Substitutions in a minibinder against a Peribacillus butanolivorans esterase

A tyrosine on one of the target's β-strands marked the centre of this site, touched by both a helix and the last strand of the starting binder. The target was a GDSL-type esterase/lipase family protein from Peribacillus butanolivorans, possibly a single domain of it, and the binder had 64 residues.

Target sequence: MDQLEGNQINTKLDKADTFIVYIGTNDLINSNGGNLKKISDQKINDGKREYIDHLHKILSTLLKKNKKANILVVGLYNPKKDDQRLEKHVHDYNQSVNEVVEEDKRMIFIPTNDLFENKKKKEYFSDKIHPNEKGYQLITNRF

Starting binder: MSKLSKLIIYEVTEEEAEKGIAKLIYGPYDPKYKKARELFIISVFKRIKNNGKIKDKLMFFIIF

The predicted pose of the binder on its target:
């Protein structure tokens, strides 16, 4: 379902100076059944294919509807840095996202995978997966 | 059986950002995260504007 084709915003898309496409870790978590406790490589890999296809459609729609704006695509971060299995999936997702982003010079990848490497999670996250204001400031600094 | 998340779409104009407003125009409202998310979106707009050559006047922030 492509919400960008709805009547509410379709007439404004060509007027934008910038698009931000923020890729949170929620879709990765949802692919694994809604939590990060028991990682299923198969479920995550299946979800990645569907997710990347949908991302590609969204980006293509933005490029078609607006001929001037840059599209900044914010990559995934790993909220659970002590989990090497999750780290590998986050890296894999980001690699696939970057491949899509490289298809057009107006699409720019903003990496976030290393932001929380040496950070206390309580200081930068409001729960297991959502940044608090300080966490979001780190992401903002990547722009 | 995972499904893709619905889009959440914010509109930010120069005037709205100066007033501290990021307007949610599509997607679910979640008051638990709303304030931090809106501040983040505004900070991104201001950061991009400060880094840009010409003033950005309209940005869409799409959460995927």

All structures and changes in binding came from computation, and none was measured. Each mutant was built on, and compared with, the best design so far, called the template. Substitutions always refer to the binder.

Mutant 1. A36G, F40H, F60I and F61Y together were predicted to weaken binding greatly. In the binder's second helix, Ala36 had rested on target Tyr136, and Phe40 on target Tyr22, Tyr136 and Ile139. In its last strand, Phe60 had packed against target Lys12, Leu13, Ala16 and Phe19, and Phe61 against target Ile20 and Tyr22. The mutant could not be placed reliably. Disturbing both hydrophobic surfaces at once may have been the cause.

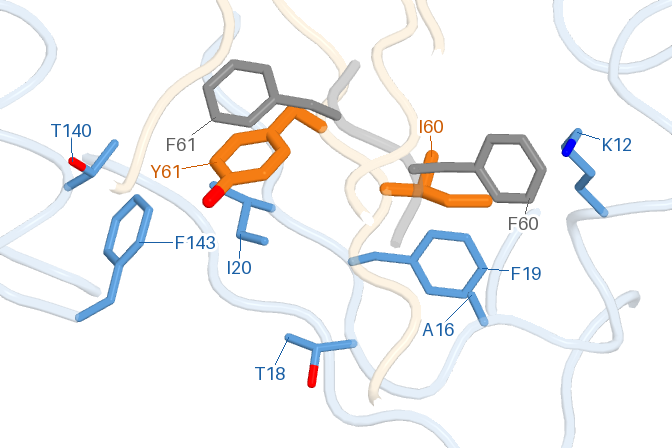
F60I and F61Y near target Lys12, Phe19 and Ile20, with old side chains in gray, new ones in orange and target residues in blue. Dashes in these pictures mark polar contacts in a single prediction; the text counts only contacts that most of the models share.

Mutant 2. Y33L was predicted to be neutral. Tyr33, in the second helix, had hydrogen-bonded to target Asp127 and His130. Leucine gave up both bonds but still leaned on the histidine, suggesting that the bonds added little.

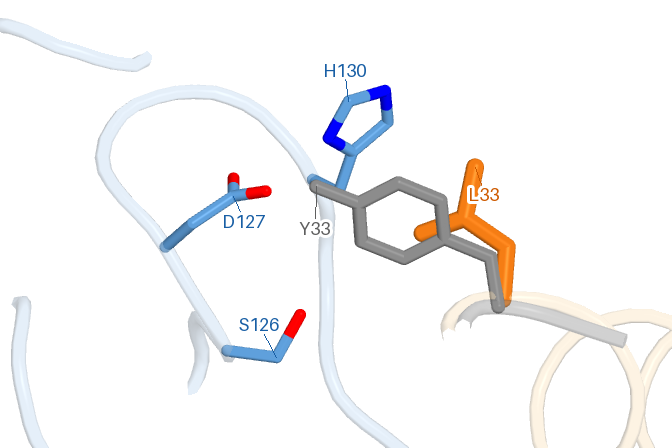
Y33L beside target Ser126, Asp127 and His130.

Mutant 3. L7W left predicted binding about the same. Binder Leu7, in the N-terminal loop, had touched target Gln3, Leu4 and Ile58. The larger indole also reached target Met1 and His54, but the extra surface brought no evident benefit.

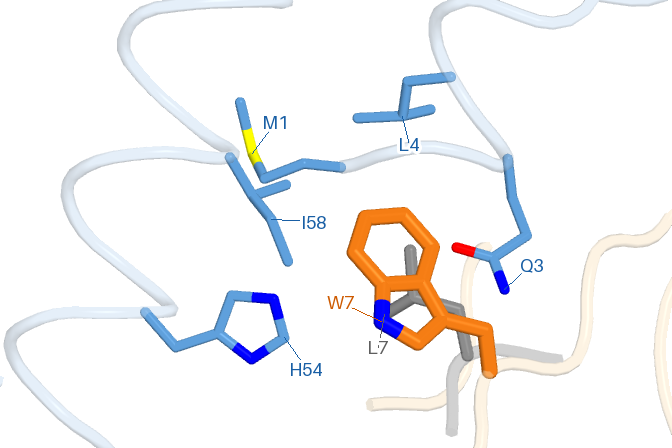
L7W among target Met1, Gln3, Leu4, His54 and Ile58.

Mutant 4. For F40L, the prediction was no real change. Leucine filled the same patch as phenylalanine, formed by target Tyr22, Tyr136 and Ile139, although binder Ser43 lost its hydrogen bond to target Thr140. A sizeable hydrophobic side chain apparently sufficed without an aromatic ring.

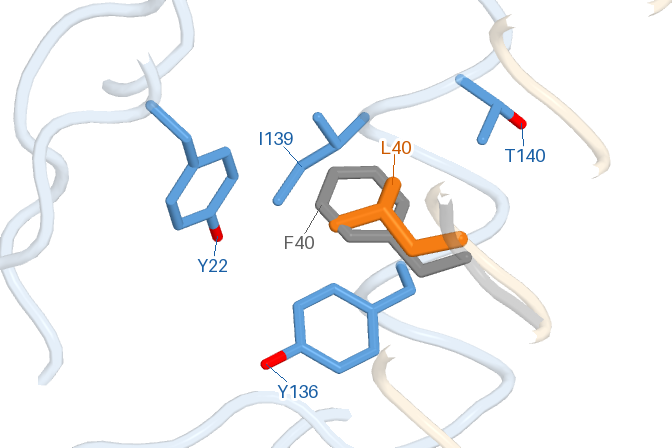
F40L against target Tyr22, Tyr136, Ile139 and Thr140.

Mutant 5. F61L was also predicted to be neutral. The smaller side chain stayed on target Ile20 but no longer reached Tyr22, so that ring contact seemed dispensable in this template.

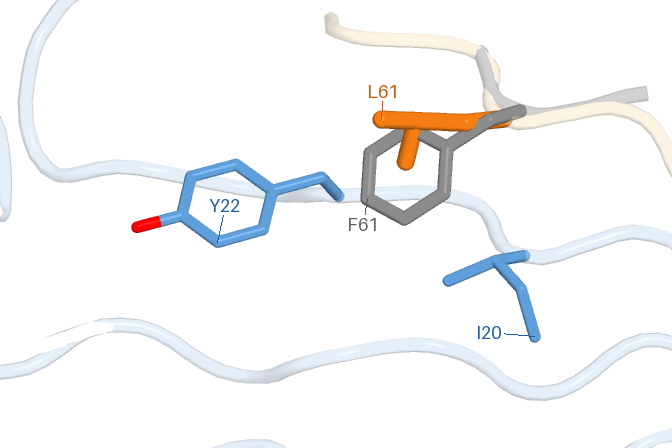
F61L next to target Ile20 and Tyr22.

Mutant 6. Combining K3R, Y33L, R37Y and L39A gave neither a predicted gain nor a loss. In the binder's N-terminal loop, Arg3 formed a salt bridge with target Asp27 and a hydrogen bond to Ser31, where lysine had only grazed the surface. In the helix, Tyr37 settled on target Tyr136, while Leu33 lacked the tyrosine's hydrogen bonds and Ala39 fell short of target Glu133. These changes may have cancelled, or each may have mattered little.

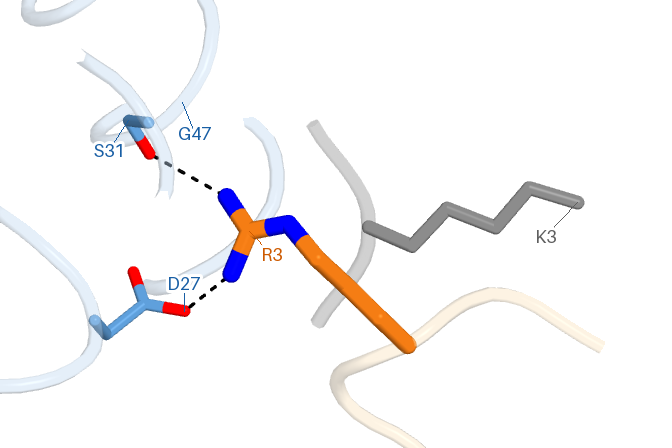
K3R with target Asp27, Ser31 and Gly47.

Mutant 7. F64N was predicted to strengthen binding. The binder's C-terminal phenylalanine had packed against target Tyr51, His54, Leu55 and Ile58, whereas asparagine hydrogen-bonded to target Asn26. The last strand also slid by one residue along its partner in the target. Binder Met59 now paired with the backbone of target Thr18 and Ile20, and Phe61 with that of Ile20 and Tyr22, roles previously held by Phe60 and Ile62. Losing so much packing does not obviously explain a gain, though a polar end may have let the strand settle more comfortably. This mutant became the template.

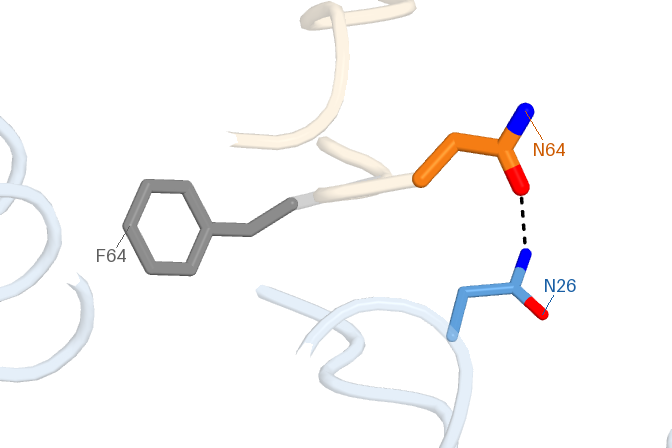
F64N near target Asn26, with the old binder superimposed on the new pose.

Mutant 8. M1F, K3L, L4I and F40N produced a predicted loss. The binder's Phe1 and Leu3 only brushed the target, and Ile4 lost the leucine's packing on target Glu50, Tyr51 and His54. Asn40 hydrogen-bonded to target Tyr22, Thr140 and the backbone of Tyr136, but no longer reached Ile139. Those bonds may have been a poor exchange for hydrophobic cover, although the loop changes could share the blame.

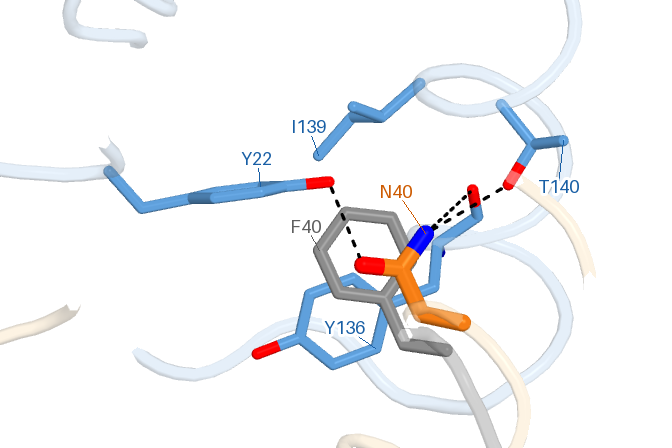
F40N among target Tyr22, Tyr136, Ile139 and Thr140.

Mutant 9. D56R, K57T, F60W and I63F were, as a set, predicted to be neutral. The binder strand returned to its original pairing, with Trp60 lying among target Ile9, Lys12, Leu13, Ala16 and Phe19, and Phe63 on target Tyr22. At the strand's start, binder Arg56 and Thr57 hydrogen-bonded to target Asp17. Either alignment therefore seemed workable, given suitable hydrophobic side chains.

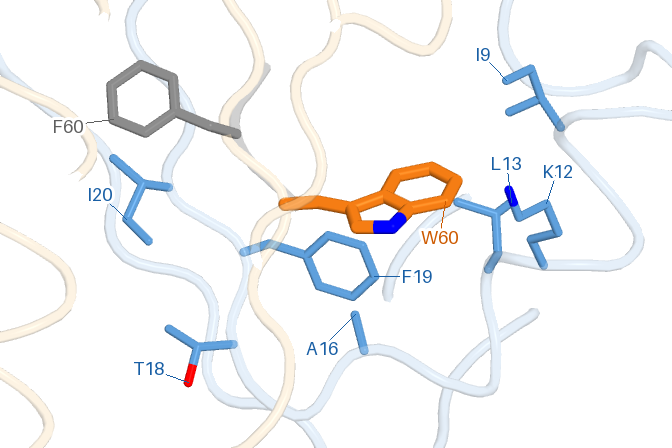
F60W beside target Ile9, Lys12, Leu13, Ala16 and Phe19.

Mutant 10. A36L, F40K, F60P and F61Y were predicted to be strongly deleterious, and no dependable pose emerged. Lysine brought a charge to the hydrophobic patch around target Ile139. Proline, which suits β-strands poorly, replaced a ring lying on target Ile20 and Tyr22, and Tyr61 added a hydroxyl where phenylalanine had met target Phe19, Val21 and Leu62. Any of these, or the added bulk at binder position 36, could have contributed.

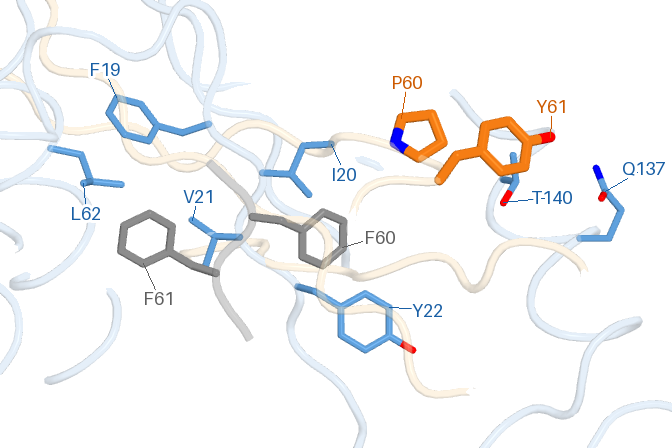
F60P and F61Y overlaid on the template's pose, near target Phe19, Ile20, Val21, Tyr22 and Leu62.

Mutant 11. M1Q made no appreciable difference to predicted binding. Neither methionine nor glutamine held a lasting contact with the target, consistent with a loose binder N-terminus.

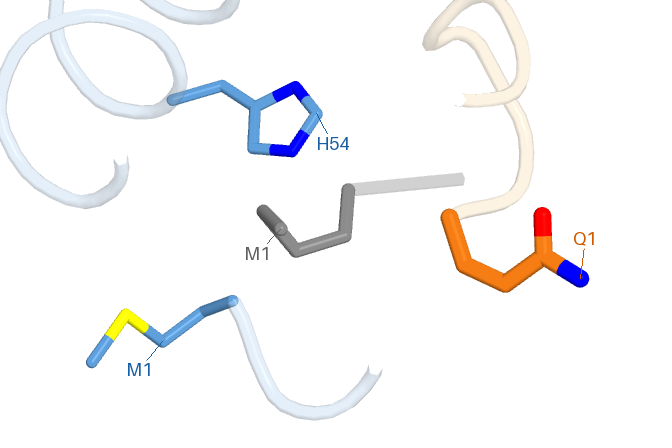
M1Q with target Met1 and His54.

Mutant 12. L4Q, F40Q, R47T and I62M were predicted to weaken binding. Binder Gln4 only skimmed target Glu50 and His54, and Gln40 kept Tyr136 alone of its target partners. Binder Arg47 had stretched over target Thr140, Asn141 and Phe143 and bonded to the Asn141 backbone, but threonine reached only Thr140. The pose shifted, with binder Met62 taking over the pairing with target Ile20 and Tyr22. A thinner helix contact was a plausible cause of the loss.

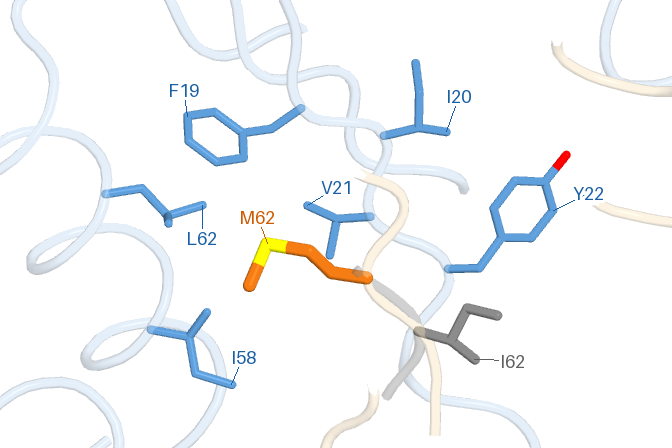
I62M among target Phe19, Ile20, Val21, Tyr22 and Leu62.

Mutant 13. With K3E, A36E, S43V and I48H came a large predicted loss and no trustworthy pose. Both glutamates added negative charge near acidic parts of the target, Glu50 for the loop and Asp127 and Glu133 for the helix. Valine could not keep the serine's hydrogen bond to target Thr140, and histidine put a polar ring where isoleucine had met target Phe143. Their separate effects were unresolved.

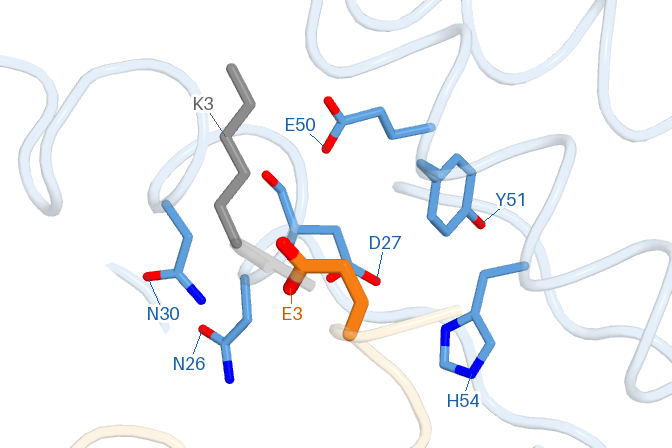
K3E overlaid on the template's pose, near target Asp27, Asn30, Glu50 and His54.

Mutant 14. L4T, L7D, A36Y and R47P sharply weakened predicted binding. The pose moved, and binder Thr4, Tyr36 and Pro47 were all left without steady partners. Binder Asp7 traded the leucine's packing for hydrogen bonds to target His54 and the Met1 backbone. Proline removed the arginine's contacts and may also have distorted the helix.

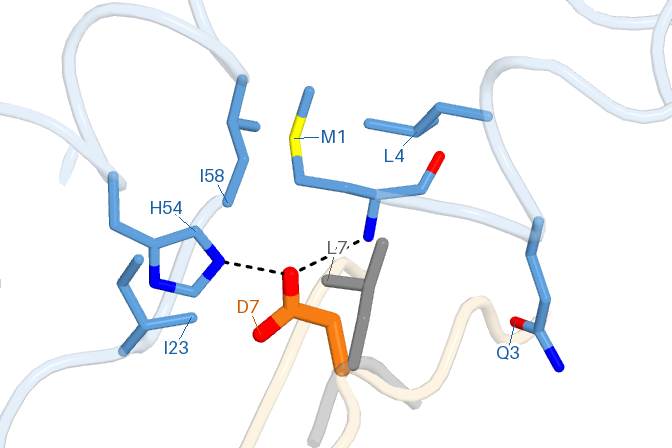
L7D near target Met1, Gln3, Leu4, His54 and Ile58.

Mutant 15. L4F, L58I, I63Q and N64F were predicted to be deleterious. Binder Phe4 touched only target His54, while binder Ile58 kept the leucine's contacts with target Thr18 and Ile20. Gln63 gained hydrogen bonds to target Asp27 and the Gly24 backbone. The restored Phe64, however, lost the bond to target Asn26 without regaining its original pocket, which fitted a preference for a polar C-terminus.

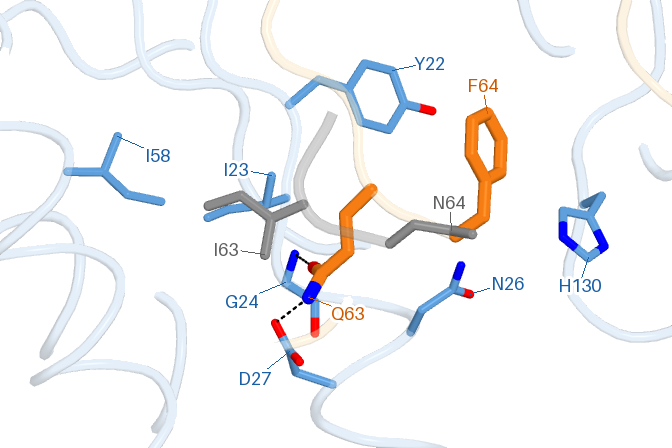
I63Q and N64F near target Tyr22, Gly24, Asn26, Asp27 and His130.

Mutant 16. A36I, V44H, M59W and F61L led to a large predicted loss. Binder Met59 had nestled among target Lys12, Leu13, Ala16 and Phe19, but tryptophan touched only Thr18. Leu61 touched only target Ile20, and both positions lost their backbone pairing. In the helix, Ile36 packed on target Tyr136, while His44 met target Ile20 in place of the valine's Thr140 and Phe143. F61L had been tolerated in mutant 5, but the strand's slide had since given that position a different job.

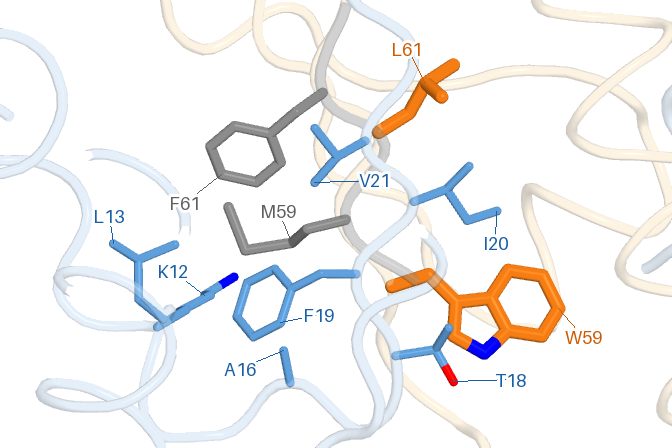
M59W and F61L along target Lys12, Leu13, Phe19, Ile20 and Val21.

Mutant 17. K3P, L4F, K57R and I63N were predicted to be beneficial. The binder's N-terminal loop moved, so that Pro3 lay on target Lys57 and Ile58, with a backbone hydrogen bond to His54. Phe4 entered a largely hydrophobic pocket of target Ile9, Leu13, Thr61 and Leu62. It had missed this pocket in mutant 15, so the rigid proline may have helped position it. Binder Arg57 kept the lysine's backbone pairing and added contact with target Lys15. Asn63 gave up the isoleucine's pairing with target Tyr22 but hydrogen-bonded to Asn26 and Asp27. No substitution could be credited alone, and all four passed into the new template.

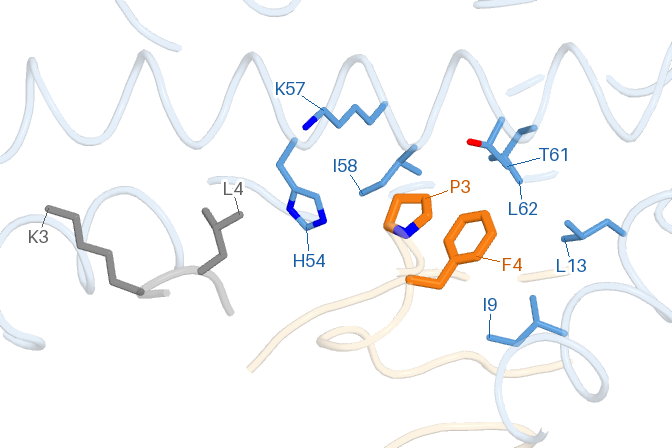
K3P and L4F by target Ile9, Leu13, Lys57, Ile58, Thr61 and Leu62, with the old binder superimposed on the new pose.

Mutant 18. A36K, D56Q, R57T and F61P were predicted to weaken binding severely. Proline has no backbone NH to donate, and binder position 61 lost both its pairing with target Ile20 and Tyr22 and its packing on Phe19, Val21 and Leu62. Binder Gln56 and Thr57 let go of target Asp17, and the pose shifted. A new salt bridge from binder Lys36 to target Asp127 apparently could not offset the unpaired strand.

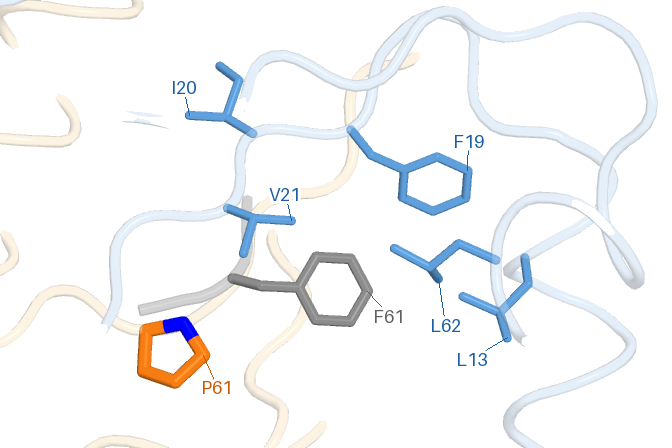
F61P near target Phe19, Ile20, Val21 and Leu62.

Mutant 19. L39K was predicted to be neutral. The leucine, on the binder's second helix, had scarcely reached target Glu133, and lysine formed a salt bridge with it. Such an ion pair may gain little over contact with water.

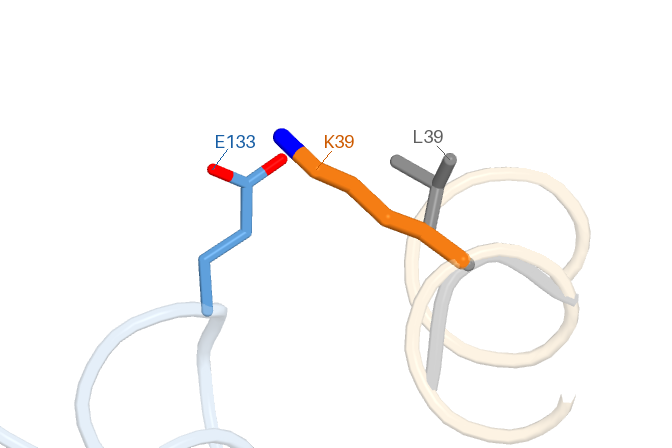
L39K facing target Glu133.

The best design overall was mutant 17, which carried K3P, L4F, K57R, I63N and F64N and was predicted to bind more strongly than the starting binder.

Final binder: MSPFSKLIIYEVTEEEAEKGIAKLIYGPYDPKYKKARELFIISVFKRIKNNGKIKDRLMFFINN

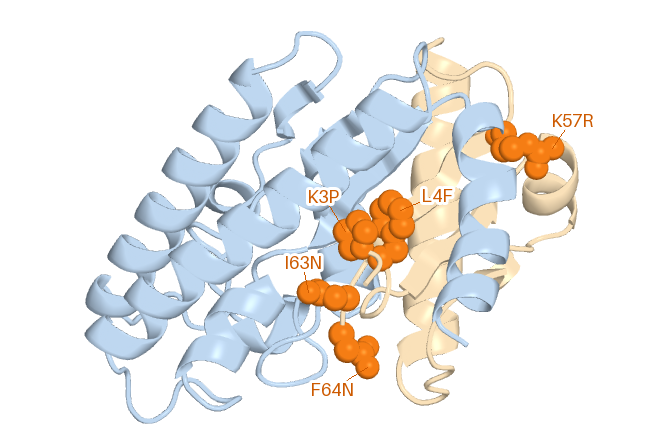
The final complex, with the target in pale blue, the binder in pale orange and side chains that differ from the start as orange spheres.

The predictions favored a binder strand paired with the target backbone from Asp17 to Tyr22. In the final alignment, binder Met59 and Phe61 supplied hydrophobic side chains to target Leu13, Phe19, Val21 and Leu62, while binder Leu58 and Phe60 covered target Ile20 on the other face. They also favored a small polar residue at binder position 64, near target Asn26, the only gain traced to a single substitution. Asn63, Arg57 and the Pro3–Phe4 pair that placed a ring by target Ile9 and Leu13 were supported only as a group.

On the binder helix, the predictions favored phenylalanine or leucine at position 40 against target Tyr22, Tyr136 and Ile139. The best design also kept a small Ala36, hydrophobic Val44 and Ile48 on target Phe143, and the long Arg47 over target Thr140 and Asn141. Every mutant that altered one of those four, put a polar residue at position 40, or placed proline in the pairing strand or this helix showed a predicted loss, though always alongside other substitutions. These changes appeared best avoided, and extra salt bridges at the rim offered no predicted advantage.